Side-chain swaps in a nanobody against spermidine/spermine N1-acetyltransferase family member 2b

The target is spermidine/spermine N1-acetyltransferase family member 2b, from Percomorphaceae.

Target sequence: VMNFAIRLATKADFKDIWRLLRVSLMDSQTILQHHGFKQNPCFECFVAVVPDEHKSKEGFTTVGCALYFDMYDTWKGQSVYLDHFYVMPEFRGFGIGKALLSNVAKEGAWLQLNVVDWNTPSLDFFAARGAQDITVKEGWHVIHFDGQNLDRLANETRQN

Starting nanobody, numbered sequentially along the chain: QVQLVESGGGVVQPGRSLRLSCAASGSIDNIGIMGWYRQAPGKQRELVASIFLRDGFTNYADSVKGRFTISRDNSKNTMYLQMNSLKPEDTAVYYCYALAAIVDEDDHVRIKRYWGQGTQVTVSS

A model of the two together, with the target as the first chain:
């Protein structure tokens, strides 16, 4: 039985957070993508910790993380957006990902994330936990104005 | 807490080189990742290169591999992007970014992303 705990990160976790973000780049199929240009987003972080007897081959006891931020939805109120979600491969299959997700979900009335369509393992993981793909079920689109298109929109002059 | 200032943009002919700089100031000891995004007219912003400051691990977009090099000057808290063999499709506004860990007034850890204001690179014949 794998014992683990989920807790908010403290400053003692900085090195482990950067390590987990770094190693997650090697597994591009599980990387969640945050869309949109947002000045100064501020993420909160949960970490997953195992007892020393279950430490990784390299000696690490902090083995997973979830980065999220608060947002407001005018219909649903306070919600959370899950930006990054990672569990080291040797610690998968023990419920750590589910526990990380559960702790993030407690932080808001509604939980949103984006998953690229080729990332089937992530899509399956979230579907198994009751997630709805609202692009498929309700026809929602992600619409993006950036760069020149955003500047042009912001400075649009009416002509009669 | 962190301020980023880019410099080094300009207009150059195809095949030439430019070196972009990004100077970081403020609470820079807790920066974990720095890098560059670019945005061409009418296109989405794309990651160009990133560097993990702890171990120097770098990552590059396929379109710039072998031509661009990201690096850091330890003595000046400055990140660089050396852009060689420039092509017209490299024309864009280049944005420096940094991802830093901070502790707020409640002792909660926050991960915050900081952006520079951008520097224009134009590659034209």
């Amino acid at each position: 039985v794998m014992n683990f705990a989920i807790r908010l990160a403290t400053k003692a976790d900085f090195k482990d957070i950067w390590r987990l973000l770094r190693v997650s780049l090697m597994d591009s199929q599980t990387i969640l993508q945050h869309h949109g240009f947002k000045q100064n987003p501020c993420f909160e972080c949960f970490v997953a910790v195992v007892p020393d007897e279950h430490k990784s081959k390299e000696g690490f006891t902090t083995v997973g993380c979830a980065l999220y931020f608060d947002m407001y939805d005018t219909w649903k109120g306070q919600s959370v957006y899950l930006d990054h979600f990672y569990v080291m491969p040797e610690f998968r299959g023990f419920g750590i990902g589910k526990a990380l997700l559960s702790n993030v979900a407690k932080e808001g009335a509604w939980l949103q994330l984006n998953v690229v369509d080729w990332n089937t393992p992530s899509l399956d993981f979230f579907a198994a936990r009751g997630a709805q793909d609202i692009t498929v079920k309700e026809g929602w689109h992600v619409i993006h104005f950036d760069g020149q298109n955003l500047d042009r929109l912001a400075n649009e002059t009416r002509q009669n | 807490q962190v301020q980023l200032v880019e410099s080094g943009g300009g207009v150059v002919q195809p095949g030439r080189s430019l070196r972009l700089s990004c100077a970081a100031s403020g609470s820079i000891d807790n920066i974990g990742i720095m890098g560059w995004y670019r945005q061409a007219p009418g296109k989405q912003r794309e990651l160009v290169a990133s560097i993990f400051l702890r171990d120097g691990f770098t990552n590059y977009a396929d379109s710039v591999k072998g031509r661009f090099t990201i690096s850091r000057d330890n003595s000046k808290n400055t990140m660089y992007l050396q852009m060689n063999s420039l092509k017209p499709e490299d024309t864009a506004v280049y944005y420096c970014y940094a991802l830093a860990a901070i502790v707020d007034e409640d002792d909660h850890v926050r991960i915050k992303r900081y952006w520079g204001q951008g520097t224009q690179v134009t590659v034209s014949s």

All structures and binding outcomes here are computed predictions, and none has been measured.

1. So here's the deal with the I111V variant: it is predicted to bind worse than the starting design. In the binder's CDR3, Ile111 rests against target Trp18, Phe43 and Leu67 and pairs its backbone with that of Phe43. Valine, one carbon smaller, keeps the hydrogen bond and the Leu67 contact but no longer packs against either aromatic residue. This hydrophobic spot seems to need the longer reach, and Ile111 stays.

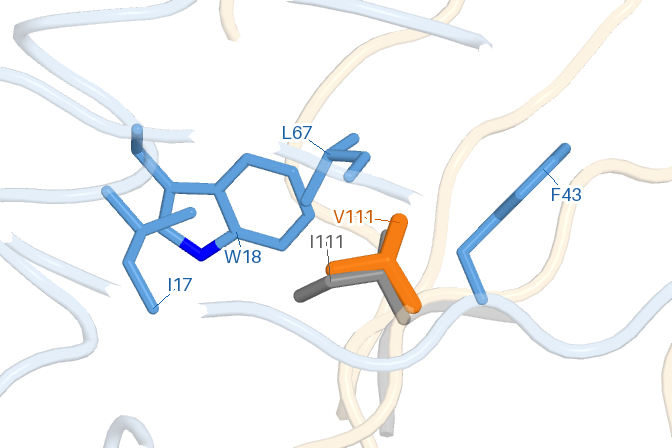
The I111V swap, with the old side chain in gray, the new one in orange and target Ile17, Trp18, Phe43 and Leu67 in blue. In every panel, a dashed line is a polar contact in that particular model; the text goes by what most predictions agree on, which may be fewer bonds.

2. Variant V109T behaves in the prediction as a badly compromised binder. Val109 in CDR3 lies against target Ala9, Thr10 and Phe14. With threonine, the binder cannot be placed reliably, so there are no new contacts to read. The two side chains have nearly the same shape, which suggests that the trouble is a hydroxyl where the patch prefers a methyl. The swap is dropped.

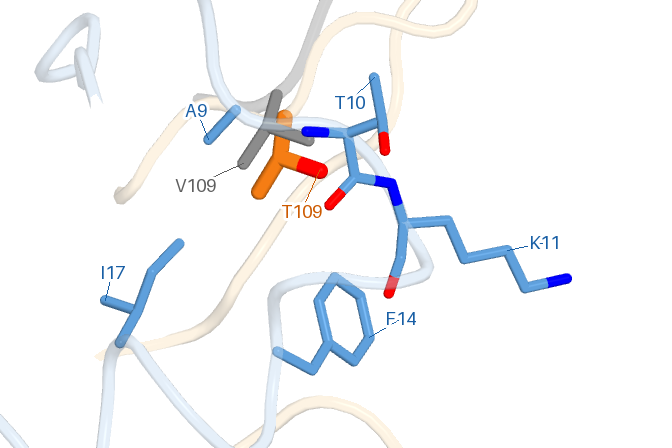
V109T beside target Ala9, Thr10, Lys11, Phe14 and Ile17.

3. Carrying F52L, the binder is expected to be about as strong as the best design so far. Phe52 in CDR2 covers Leu21, Arg22 and Leu25 on a target helix, while leucine meets Trp18 and Arg22. The pose shifts: binder Ile33 picks up target Leu21 and Arg22, and binder Leu47 reaches target Leu25. Meanwhile, binder Asn30 leaves target Phe14, and binder Asp55 loses its salt bridge to target Arg22. Gains and losses appear to cancel in this background, and the starting design stands.

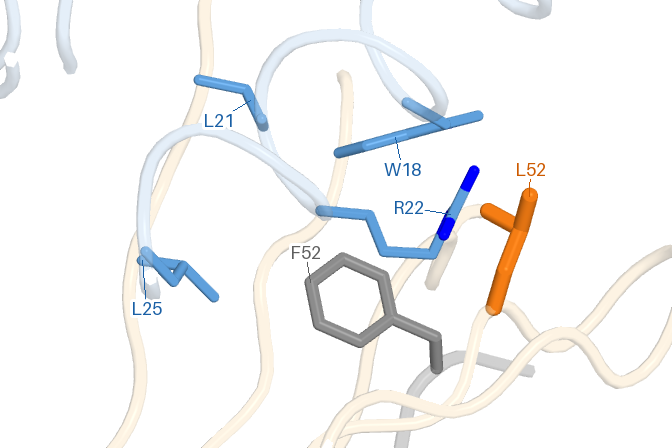
F52L with target Trp18, Leu21, Arg22 and Leu25.

4. If F52N+I111P is made, the binder is predicted to bind far worse, and no dependable pose emerges. Asparagine puts a polar group where Phe52 covered target Leu21 and Leu25. Proline lacks a backbone NH and could disrupt the pairing of binder position 111 with target Phe43. Either might do harm, but this round cannot separate them, and neither is kept.

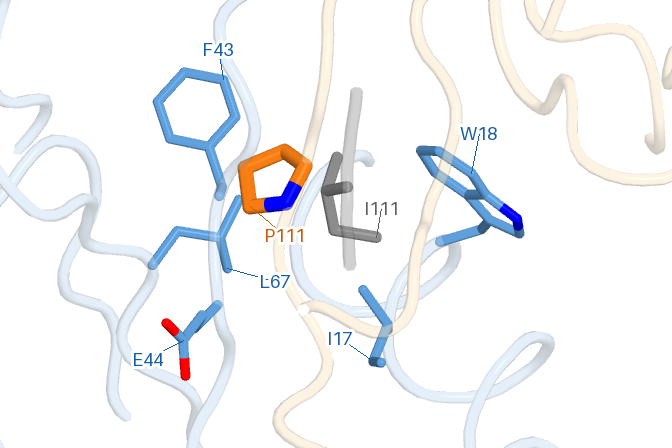
I111P, with the variant laid onto the earlier design's pose, among target Ile17, Trp18, Phe43, Glu44 and Leu67.

5. Should R113E be adopted, the target is expected to be held more tightly. Arg113, late in CDR3, touches only target Pro41. Glutamate keeps that contact, adds packing with target His35 and Phe43, and forms a hydrogen bond to His35 and a backbone hydrogen bond with Asn40. Elsewhere, binder Arg54 meets target Lys15. A shorter side chain that accepts hydrogen bonds probably suits this histidine-bearing stretch better than arginine does. R113E is carried forward.

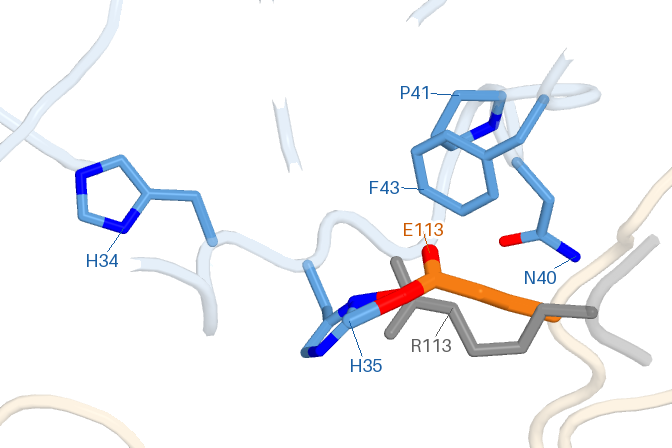
R113E with target His34, His35, Asn40, Pro41 and Phe43.

6. As a result of D55N, predicted affinity decreases sharply. Asp55 in CDR2 forms a salt bridge with target Arg22, whereas neutral asparagine finds no lasting partner. Binder Phe52 also trades target Leu21 for Trp18, binder Asn59 gains target Met26, and binder Glu113 stops packing against target His35. It is tempting to blame the missing charge, but with several contacts moving at once, that cause is not established. Asp55 stays.

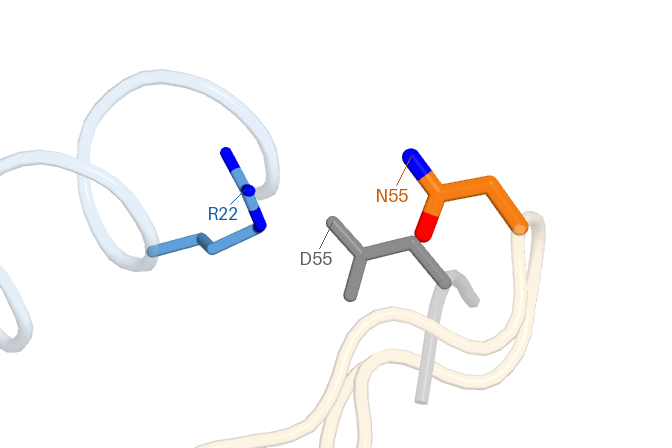
D55N and target Arg22.

7. Here's the deal with the D55G variant: its modelled binding is about the same as that of the best design so far. Glycine also gives up target Arg22, while binder Ile33, Tyr37 and Arg45 gain contacts with target Leu32, His34 and Asp146, respectively. The salt bridge therefore looks dispensable, and its loss alone cannot explain the previous round. Glycine may permit an adjustment that asparagine does not. The swap is not kept.

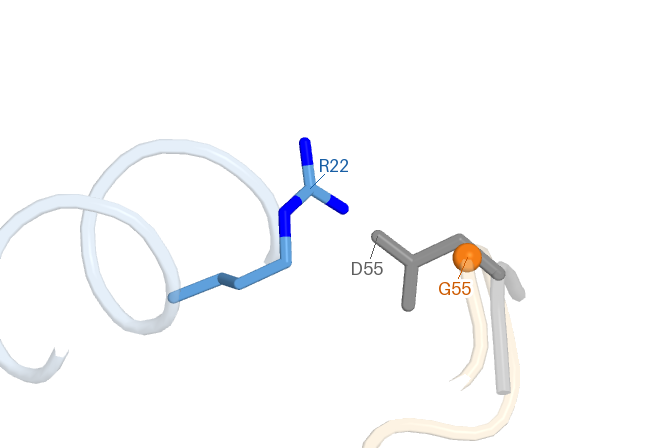
D55G and target Arg22.

8. Variant A101L is modelled as a much weaker binder. Ala101 in CDR3 sits against target Phe14 and Trp18, and leucine touches both plus Ile17. Binder His108 gains target Leu8, while binder Glu113 loses its packing with target His35. Extra contact need not mean a better fit, since bulk against these rings may push the rest of the loop out of position. Leucine is rejected.

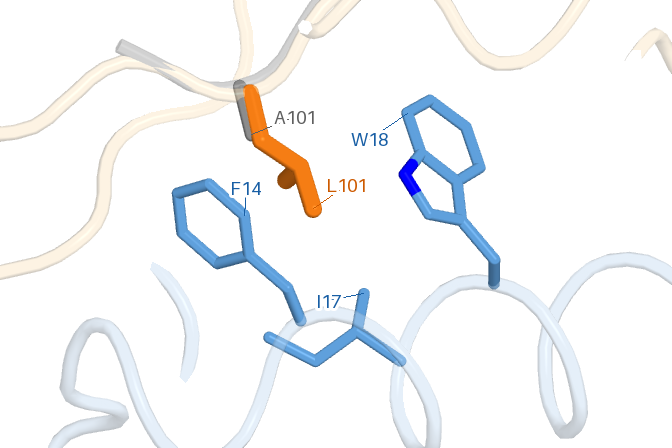
A101L with target Phe14, Ile17 and Trp18.

9. Carrying A101G, the binder is predicted to be stronger than the best design so far. Without alanine's methyl, this position only grazes target Phe14 and Trp18, but contacts appear elsewhere. Binder Ile33 reaches target Leu21, binder Val109 reaches target Lys11, and binder Lys112 hydrogen-bonds to the backbone of target Asn40. Together with the leucine result, this suggests that less bulk, or a freer backbone, lets CDR3 settle. A101G joins R113E.

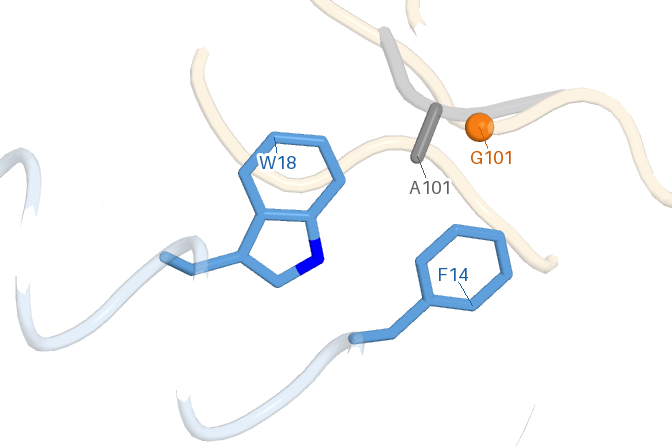
A101G with target Phe14 and Trp18.

10. If A100T is made, the binder is expected to bind about equally well. At this CDR3 position, alanine and threonine both just brush target Trp18. Binder Val109 gains a backbone hydrogen bond with target Ala9 but leaves Lys11. Binder Asn30 also leaves target Phe14, and binder Gln39 loses its hydrogen bond to target Asp146. The side chain at 100 seems to contribute little, and alanine stays.

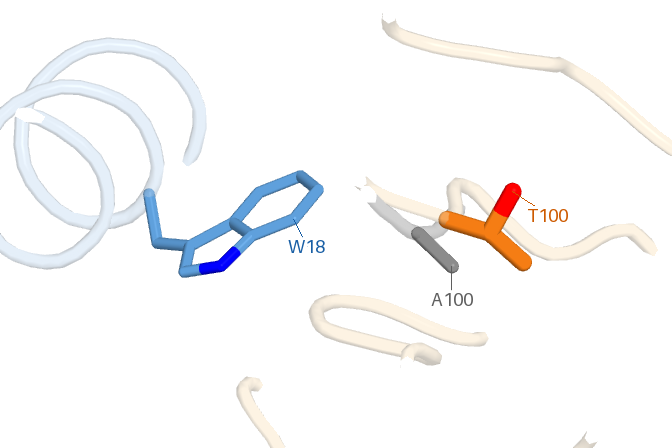
A100T and target Trp18.

11. Should F57V be adopted, the target is predicted to be held about as tightly. Phe57 in CDR2 spans target Arg22 and Met26, and the smaller valine reaches only Arg22. Binder Lys112 also loses target Cys42. However, binder Ile33 gains target Arg22 and Leu25, and binder Leu47 also meets Leu25, so other hydrophobic residues may cover for the ring. The design keeps Phe57.

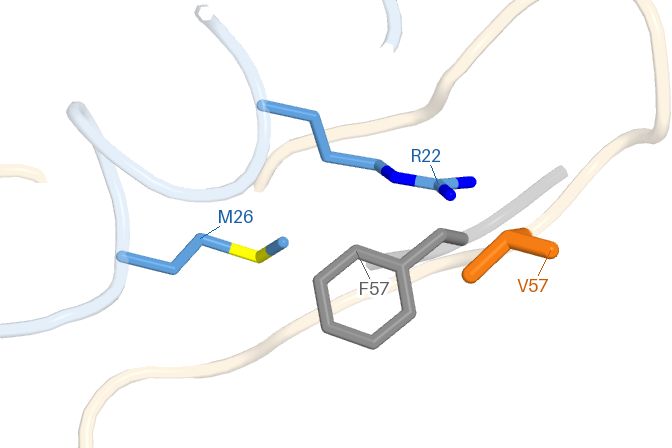
F57V with target Arg22 and Met26.

12. As a result of F52L, now made alongside A101G+R113E, computed affinity increases. Leucine again exchanges target Leu21 and Leu25 for Trp18 while keeping Arg22. Binder Leu47, in the framework, settles against target Leu25 and Met26, and binder Thr58 makes a backbone hydrogen bond with target Arg22. These gains apparently outweigh losing the binder's Asp55 salt bridge, Asn30 packing and Gln39 hydrogen bond. The same swap was neutral in round 3, so its value depends on the surrounding sequence. This time it is kept.

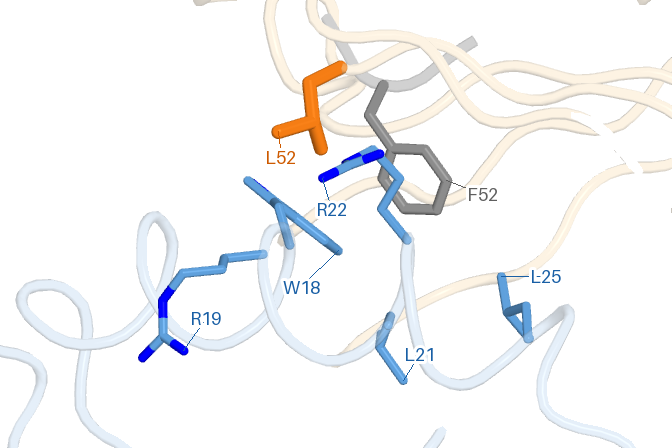
F52L with target Trp18, Arg19, Leu21, Arg22 and Leu25.

13. So here's the deal with the I33L+S50P variant: it is predicted to bind better. In CDR1, Ile33 contacts target Trp18, Leu21 and Arg22, and leucine moves that coverage along the helix to Leu21, Arg22 and Leu25. In CDR2, Ser50 hardly reaches target Arg22 and Met26, whereas proline's ring lies against both. Binder Asn59 trades packing with target Met26 for a hydrogen bond to Arg22. Fuller nonpolar coverage of the helix is a plausible reason, though neither swap can be credited alone. Both are carried forward.

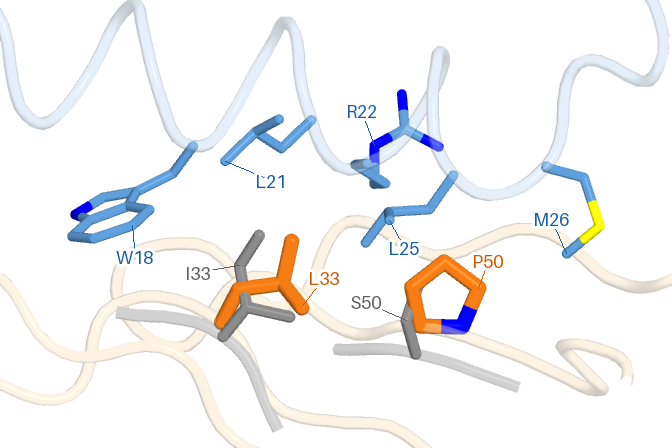
I33L+S50P with target Trp18, Leu21, Arg22, Leu25 and Met26.

14. Variant G101I behaves as a severely compromised binder in the prediction. Where glycine left room, isoleucine presses against target Phe14, Ile17 and Trp18. Binder Leu33 slips from target Leu21 to Trp18, and target Arg22 loses both its packing with binder Pro50 and its hydrogen bond with binder Thr58. As in round 8, a large side chain here seems to gain local contact at the expense of the wider interface. Gly101 stays.

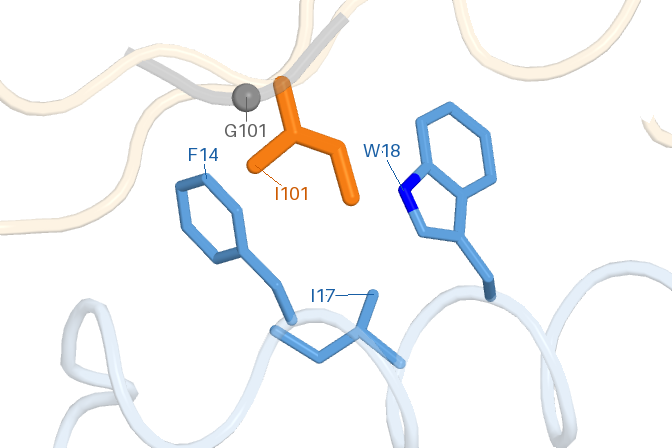
G101I with target Phe14, Ile17 and Trp18.

15. Carrying A100V, the binder is expected to be little different from the best design so far. Valine, like alanine, only skims target Trp18, and no other contacts change. This agrees with the threonine result: position 100 appears to accept small branched side chains without benefiting from them. The swap is not adopted.

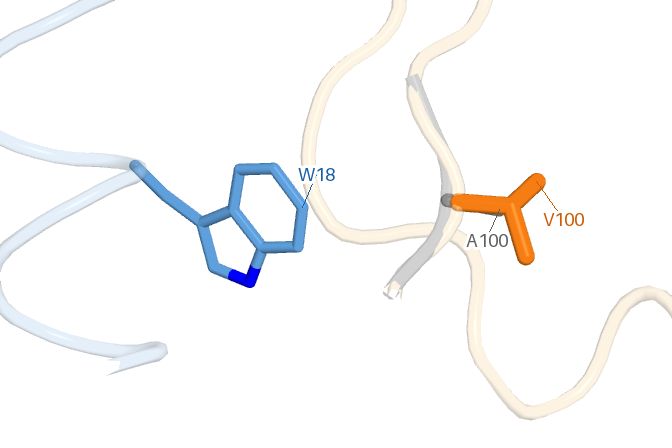
A100V and target Trp18.

16. If G32F is made, the binder is predicted to bind much worse. Gly32 in CDR1 scarcely meets target Trp18, while phenylalanine lands on Phe14. Binder His108, Val109 and Lys112 gain contacts with target Leu8, Ala9 and Asn40, respectively. However, binder Leu33 loses target Leu21 and Arg22, and binder Pro50 loses Arg22 too. The ring may lever these residues off the helix, or the loop may need glycine's flexibility. Gly32 stays.

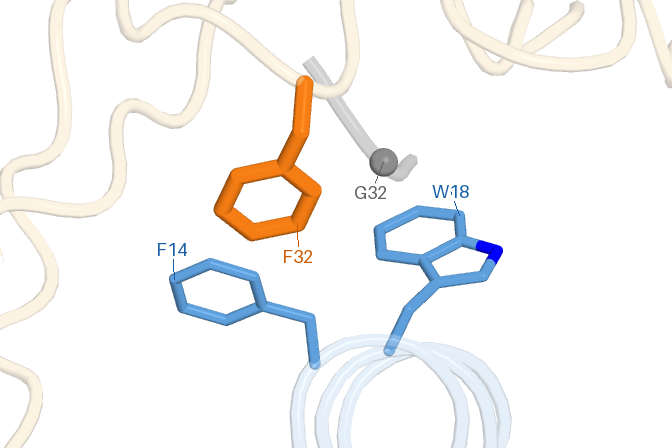
G32F with target Phe14 and Trp18.

The best design overall is the one from round 13, which carries I33L+S50P+F52L+A101G+R113E. It is predicted to bind far better than the starting nanobody, and its interface is modelled with confidence.

Final sequence: QVQLVESGGGVVQPGRSLRLSCAASGSIDNIGLMGWYRQAPGKQRELVAPILLRDGFTNYADSVKGRFTISRDNSKNTMYLQMNSLKPEDTAVYYCYALAGIVDEDDHVRIKEYWGQGTQVTVSS

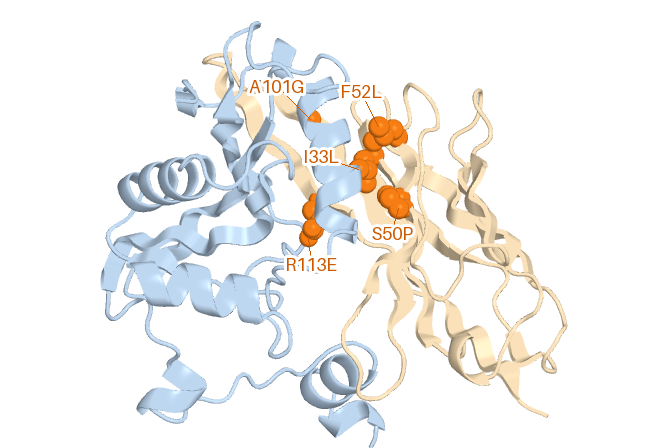
The whole final complex, with the target in pale blue, the binder in pale orange and the side chains that differ from the start as orange spheres.

So what does this target want? Along its helix from Trp18 to Met26, the predictions favor a fitted layer of moderately sized nonpolar side chains, supplied by binder Leu33, Leu47, Pro50, Leu52 and Leu99. Target Arg22 is central, with packing from several of these and hydrogen bonds from binder Thr58 and Asn59. A salt bridge to it appears optional, although asparagine at binder position 55 fares badly for reasons the contacts leave unclear.

In CDR3, the predictions favor nonpolar valine at 109 against target Ala9, Thr10 and Phe14. At 111 they favor isoleucine, which reaches target Trp18, Phe43 and Leu67 and pairs its backbone with Phe43. At 113 they prefer glutamate to arginine, hydrogen-bonded to a target histidine (His35 at first, His34 in the final design). Binder Arg110 forms a salt bridge with target Glu44 in both the starting and final designs, though no round tests it.

The main thing to avoid is bulk at binder positions 32 and 101, near target Phe14 and Trp18, where glycine gives the best predicted binding of the residues tried. The predictions also disfavor a hydroxyl at 109 and a shorter side chain at 111, while positions 57 and 100 tolerate the swaps made there. A neutral swap can be worth trying again once other positions have changed, as F52L shows.